Changes to a minibinder against a KilA-N domain protein

The target is a KilA-N DNA-binding domain-containing protein from unclassified Candidatus Omnitrophota.

Target sequence: MLREDKVIEKIIMKDGKLAISAKDLAGLYKVDESTVVGVIEQKENDFPADFAIKDRDGYFLTESGVAIMLSFLNSDYIAQVNIMALRIFRRIRELFSEYDNGLSAKMIELERKIDGSKDMTSKH

Starting binder: MDEEELKKIASSPDELVEFFKELIATDGSSNEETFRVIKYVLEVAARYGSEEIVDEFIKKLKN

All structures and binding outcomes here are computed predictions, and none has been measured.

The first variant makes E22→G in binder helix 2, with K39→R and L42→I in helix 3, and is predicted to be deleterious. R39 keeps lysine's hydrogen bond to the backbone of target I11 but loses the one to E9. I42 still meets target I8, I92 and L95, while binder helix 2 loses hold of target A105 and I108, perhaps because glycine loosens it. The starting design remains the baseline.

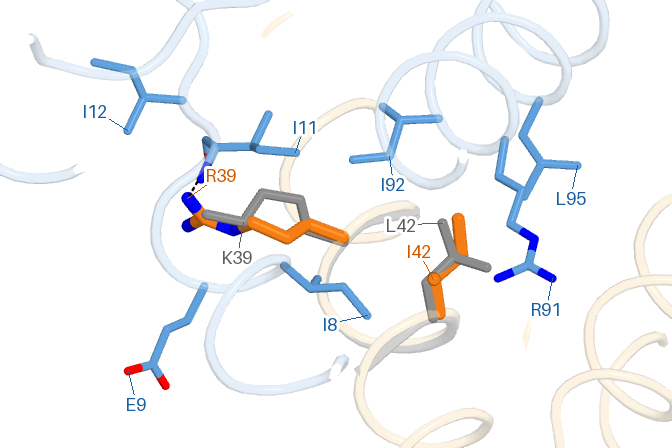
L42→I and K39→R beside target I8, E9, I11, I92 and L95, with old side chains gray, new ones orange and target residues blue. In every panel, a dashed line is a polar contact in that particular model; the text goes by what most predictions agree on, which may be fewer bonds.

E22→P with T34→S is predicted to be strongly deleterious. In helix 3, binder T34 lies against target F96 and Y99 and hydrogen-bonds to the Y99 backbone. Serine, a methyl group smaller, retains only F96, and the binder shifts. Proline, lacking a backbone NH, may also distort helix 2.

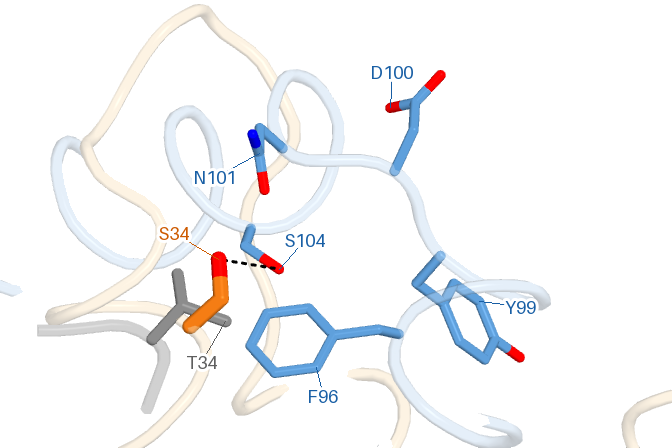
T34→S near target F96, Y99 and D100.

For A25→I in helix 2 and F35→P in helix 3, the prediction is strongly deleterious. Binder F35 sits in a hydrophobic patch of target I12, M13, L18 and I92. Proline reaches only M13 and F96 and probably strains its helix. I25 gives up alanine's faint contact with target A105 and E109.

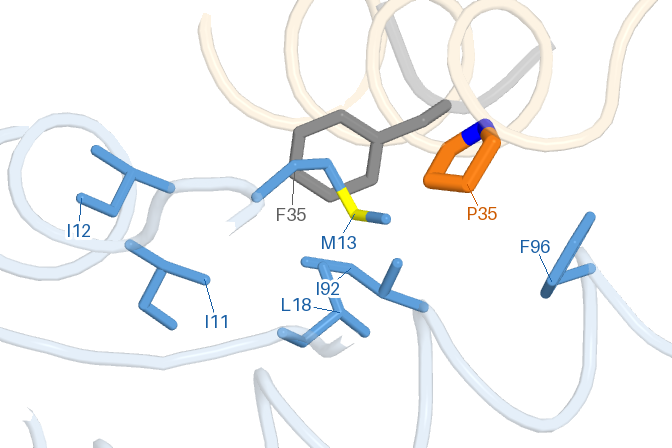
F35→P among target I12, M13, L18, I92 and F96.

E22→A with T34→R is predicted to be beneficial, and this variant becomes the baseline. Arginine's long stem stays against target F96 and Y99 while its charged tip forms a salt bridge with D100, a plausible match for aromatic rings beside an acid. A22 has no lasting contact. Helix 2 trades target A105 and I108 for contacts around L95, E98 and Y99.

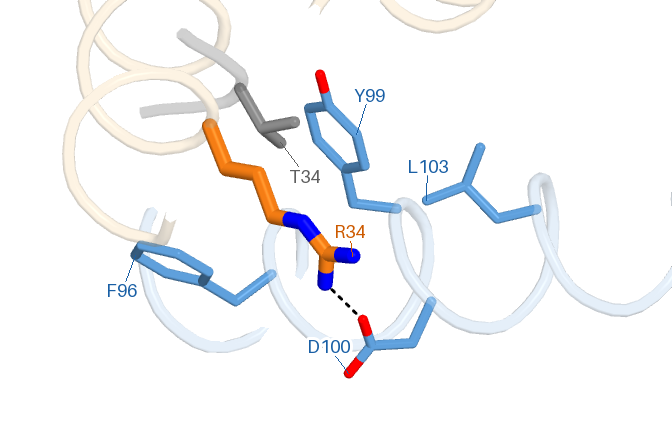
T34→R with target F96, Y99, D100 and L103.

Combining F35→L and I38→M in helix 3 is predicted to be deleterious. Leucine keeps most of the hydrophobic patch but loses target I11. Methionine retains target L95 and F96 while losing I92 and Y99, so its flexible chain may fit less snugly than branched isoleucine. This variant cannot separate the two effects.

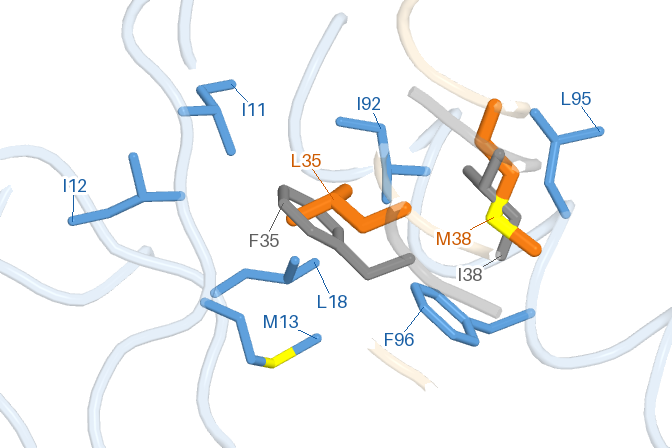
F35→L and I38→M amid target I11, M13, I92, L95 and F96.

L42→Y and R47→E, further along helix 3, give a strongly deleterious prediction. Binder L42 nestles among target I8, R91, I92 and L95. Tyrosine gains hydrogen bonds to target E4 and R91 but leaves L95, suggesting a poor fit for the larger, polar ring. E47 removes a positive charge near target R3, yet loses contact with the acidic D5.

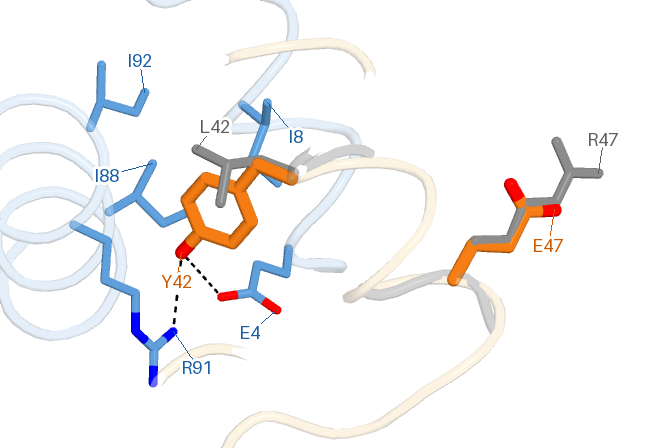
L42→Y and R47→E with target E4, I8, I88, R91 and I92, the old binder overlaid on the new pose.

The pair F20→I in helix 2 and I58→V in helix 4 is predicted to be strongly deleterious. The binder's F20 ring spans target L95, E98 and Y99, whereas isoleucine holds none of them. V58 meets target E98 in place of R91 and E94. Both side chains shrink, probably leaving less hydrophobic surface buried.

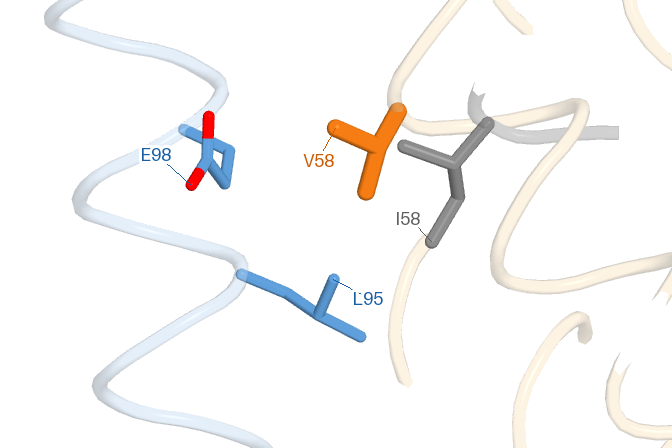
I58→V near target L95 and E98, the old binder overlaid on the new pose.

Together, F20→D, E43→K and L61→R, in helices 2, 3 and 4, are predicted to be strongly deleterious. Aspartate puts a charge where the ring was and only grazes target M107. The binder moves, and its R34 loses the salt bridge to target D100. R61 stays against target E98, and a new bridge from K43 to target E9 apparently cannot compensate for the losses.

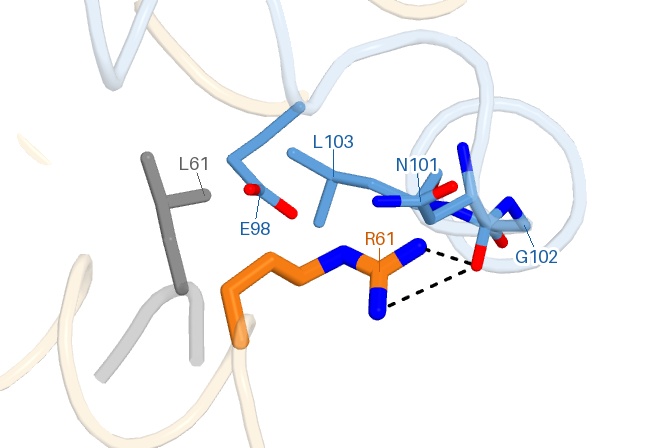
L61→R beside target E98 and L103, with the old binder superimposed on the new pose.

A variant with R34→Y, I38→V and A46→N, all in helix 3, is predicted to be strongly deleterious. Tyrosine hydrogen-bonds to the target backbone at L95 and Y99 but has no charge to pair with D100. The shorter V38 loses target F96 and Y99, and N46 exchanges target D5 for I8. Binder F20 also loses its contacts, so the damage may be spread widely.

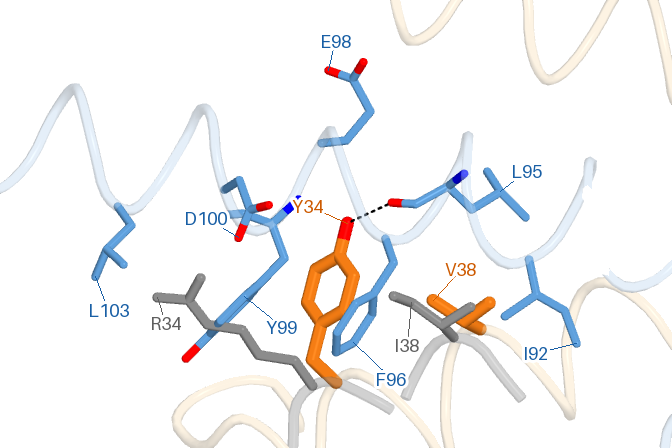
R34→Y and I38→V against target I92, L95, F96, Y99 and D100.

With R47→I in helix 3 and F57→W in helix 4, the predicted effect is deleterious. I47 still touches target D5, and W57, like phenylalanine, rests on target L95. The contacts explain little here, although losing a positive charge beside D5 could matter.

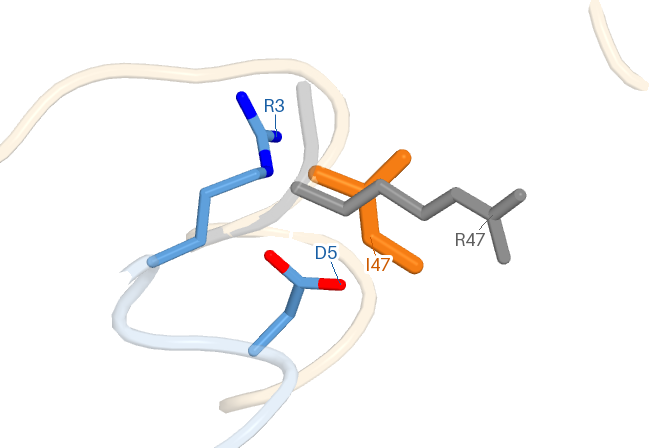
R47→I next to target R3 and D5.

R34→K plus L42→M is predicted to be strongly deleterious. Lysine preserves the contacts with target F96 and Y99 and the bridge to D100. Methionine keeps all of leucine's partners and adds target I88. The contacts do not account for so large an effect, a reminder that conservative changes can be costly.

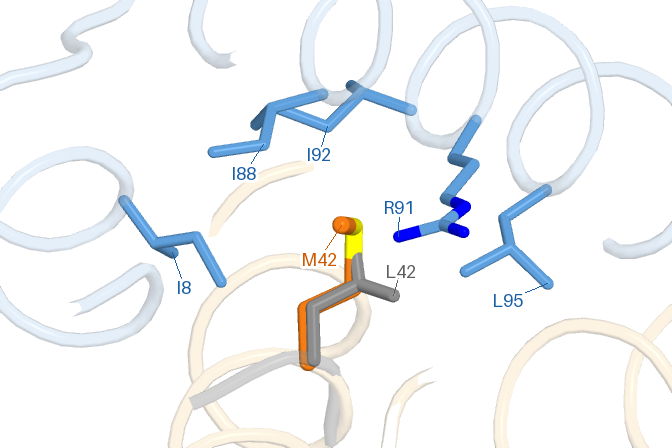
L42→M among target I8, I88, R91, I92 and L95.

At the end of helix 4, L61→I and K62→R are predicted to be deleterious. I61 adds target L95 to its E98 contact, and R62 keeps the salt bridge to target E94. However, binder positions 58 and 62 no longer press against E94, and binder F20 loses target E98, which may outweigh the gains.

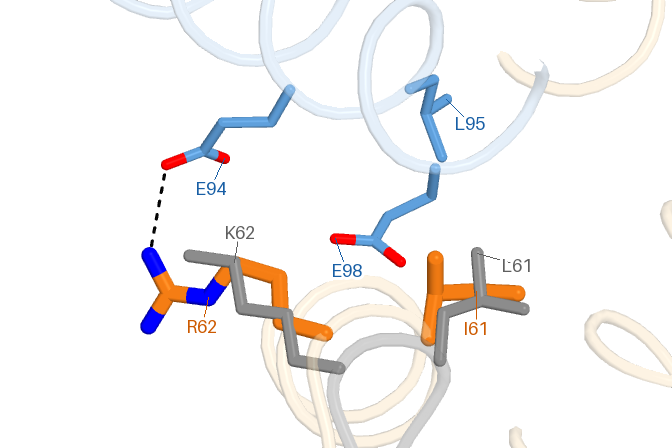
K62→R and L61→I facing target E94, L95 and E98.

The changes K21→I, E43→T and V54→A, in helices 2, 3 and 4, are predicted to be beneficial, and all three enter the baseline. Binder K21 has no stable partner, but isoleucine reaches target L103, K106, M107 and L110. This largely hydrophobic contact is a plausible contributor, though it is not tested alone. T43 only brushes target D5 and I8, A54 keeps valine's contact with target R91, and binder D55 gains a salt bridge to target R90.

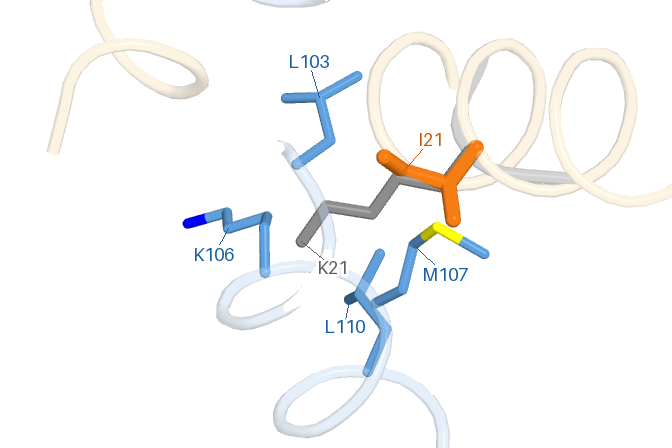
K21→I with target L103, K106, M107 and L110, the old binder overlaid on the new pose.

For F20→Y, F35→M and L61→P, the prediction is strongly deleterious. In this baseline, binder F20 touches target L95, Y99 and L103. Tyrosine adds only a hydroxyl, yet keeps none of them as the binder repositions. M35 loses target M13, and P61 gives up light contacts and may fray helix 4. Any of the three could drive the shift.

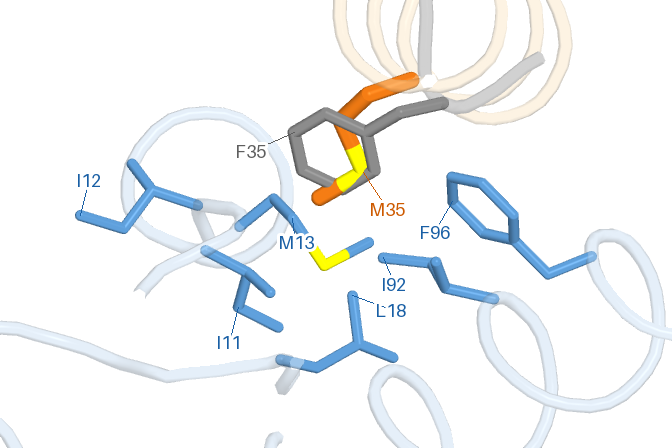
F35→M amid target I11, I12, M13, L18, I92 and F96.

N31→Y with L42→R, both in helix 3, is predicted to be strongly deleterious. The binder cannot be placed reliably, so its new contacts are unknown. In the baseline, N31 just skims target F96, while L42 lies against target R91, I92 and L95. Arginine there would presumably bury a charge beside hydrophobic residues and another arginine.

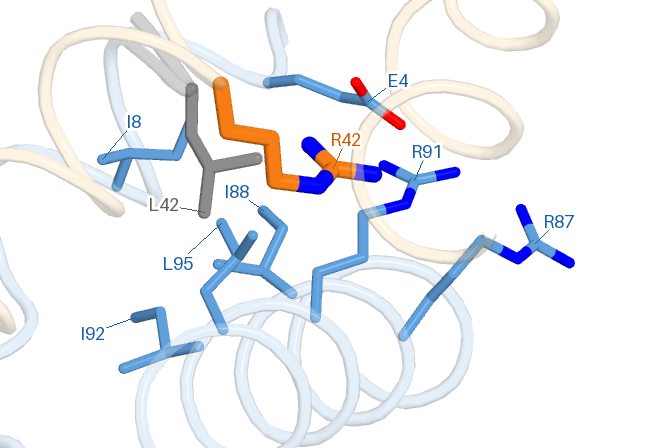
L42→R near target I8, R91, I92 and L95, the variant superimposed on the baseline pose.

Making K8→T in helix 1 alongside F20→S and R34→K is predicted to be strongly deleterious. Binder position 8 has no steady partner before or after, and K34 still bridges to target D100. The small, polar S20 loses target L95, Y99 and L103, and the binder shifts. Loss of the ring is a likely factor, though lysine may contribute.

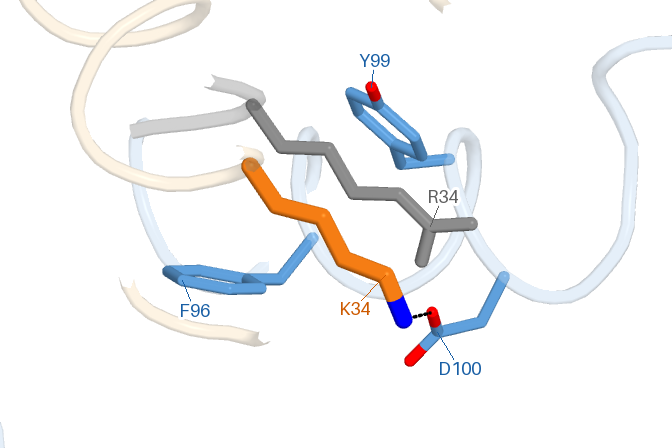
R34→K beside target F96, Y99 and D100.

In helix 4, E51→D and F57→P yield a strongly deleterious prediction. No dependable arrangement of the complex emerges. In the baseline, E51 bridges to target R87 while sitting near the like-charged target E4, and F57 covers target L95. Aspartate keeps the charge with less reach, whereas proline removes the ring and probably disrupts the helix.

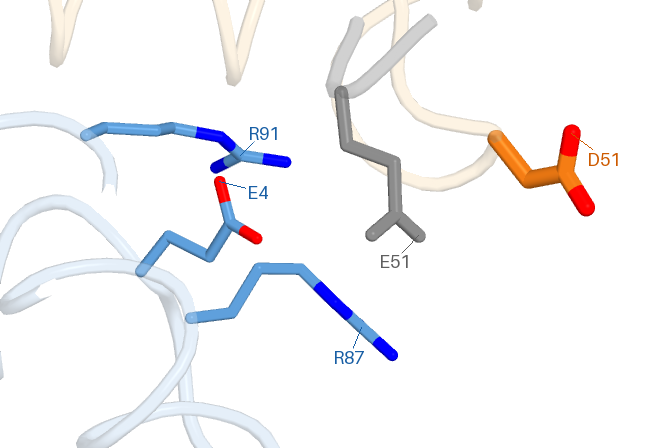
E51→D with target E4, R87 and R91, the variant superimposed on the baseline pose.

F20→V with E51→G is predicted to be deleterious. Valine loses the ring's contacts with target L95, Y99 and L103. Glycine gives up the bridge to target R87, but removes the acid near target E4 and makes a backbone hydrogen bond to target R91, which may offset part of the cost.

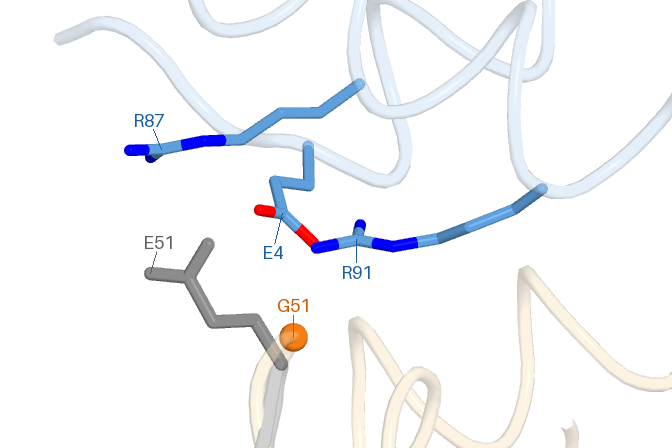
E51→G near target E4, R87 and R91.

F35→L with E51→P is predicted to be beneficial, and both changes are kept. L35 holds target I12, M13, L18 and F96 while releasing I11 and I92. P51 loses the bridge to target R87 but rests against target E4 without charge repulsion, and it sits near the start of helix 4, where proline is generally tolerated. Since F35→L also appears in a variant predicted to be deleterious, proline may supply the gain, but the baselines differ and neither change is isolated.

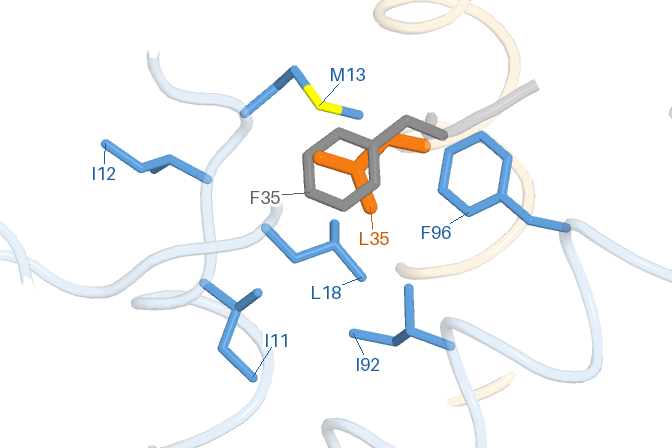
F35→L among target I11, I12, M13, L18, I92 and F96.

This variant is the best overall, carrying K21→I, E22→A, T34→R, F35→L, E43→T, E51→P and V54→A. Relative to the start, the set is predicted to be strongly beneficial, and the interface is modelled with confidence.

Final binder: MDEEELKKIASSPDELVEFFIALIATDGSSNEERLRVIKYVLTVAARYGSPEIADEFIKKLKN

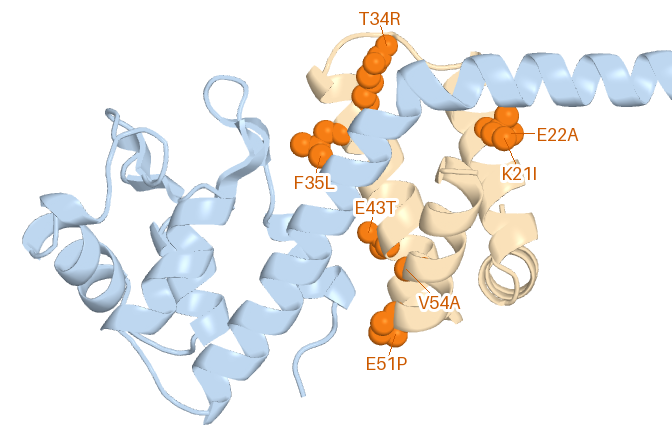
The whole final complex, with the target pale blue, the binder pale orange and side chains that differ from the start as orange spheres.

The predictions favor a hydrophobic center on binder helix 3: leucine or phenylalanine at 35 for target I12, M13 and L18, isoleucine at 38 for target I92, L95, F96 and Y99, and leucine at 42 for target R91, I92 and L95. Binder F20, I21 and I24 extend this surface over target L95, Y99 and L103, while binder F57 and I58 also cover L95. Every variant replacing binder F20, I38 or L42 is predicted to be deleterious, though always in company with other changes.

Around that center, the predictions favor complementary charges: binder R34 with target D100, R47 with target D5, D55 with target R90 and R91, and K62 with target E94. Binder K39 adds hydrogen bonds to the target backbone at E9 and I11, and an uncharged residue at binder 51 appears to suit target E4. The favored designs avoid proline at binder 22, 35, 57 and 61, bulky polar or charged residues at 42, any replacement of phenylalanine at 20, and lysine or tyrosine in place of arginine at 34.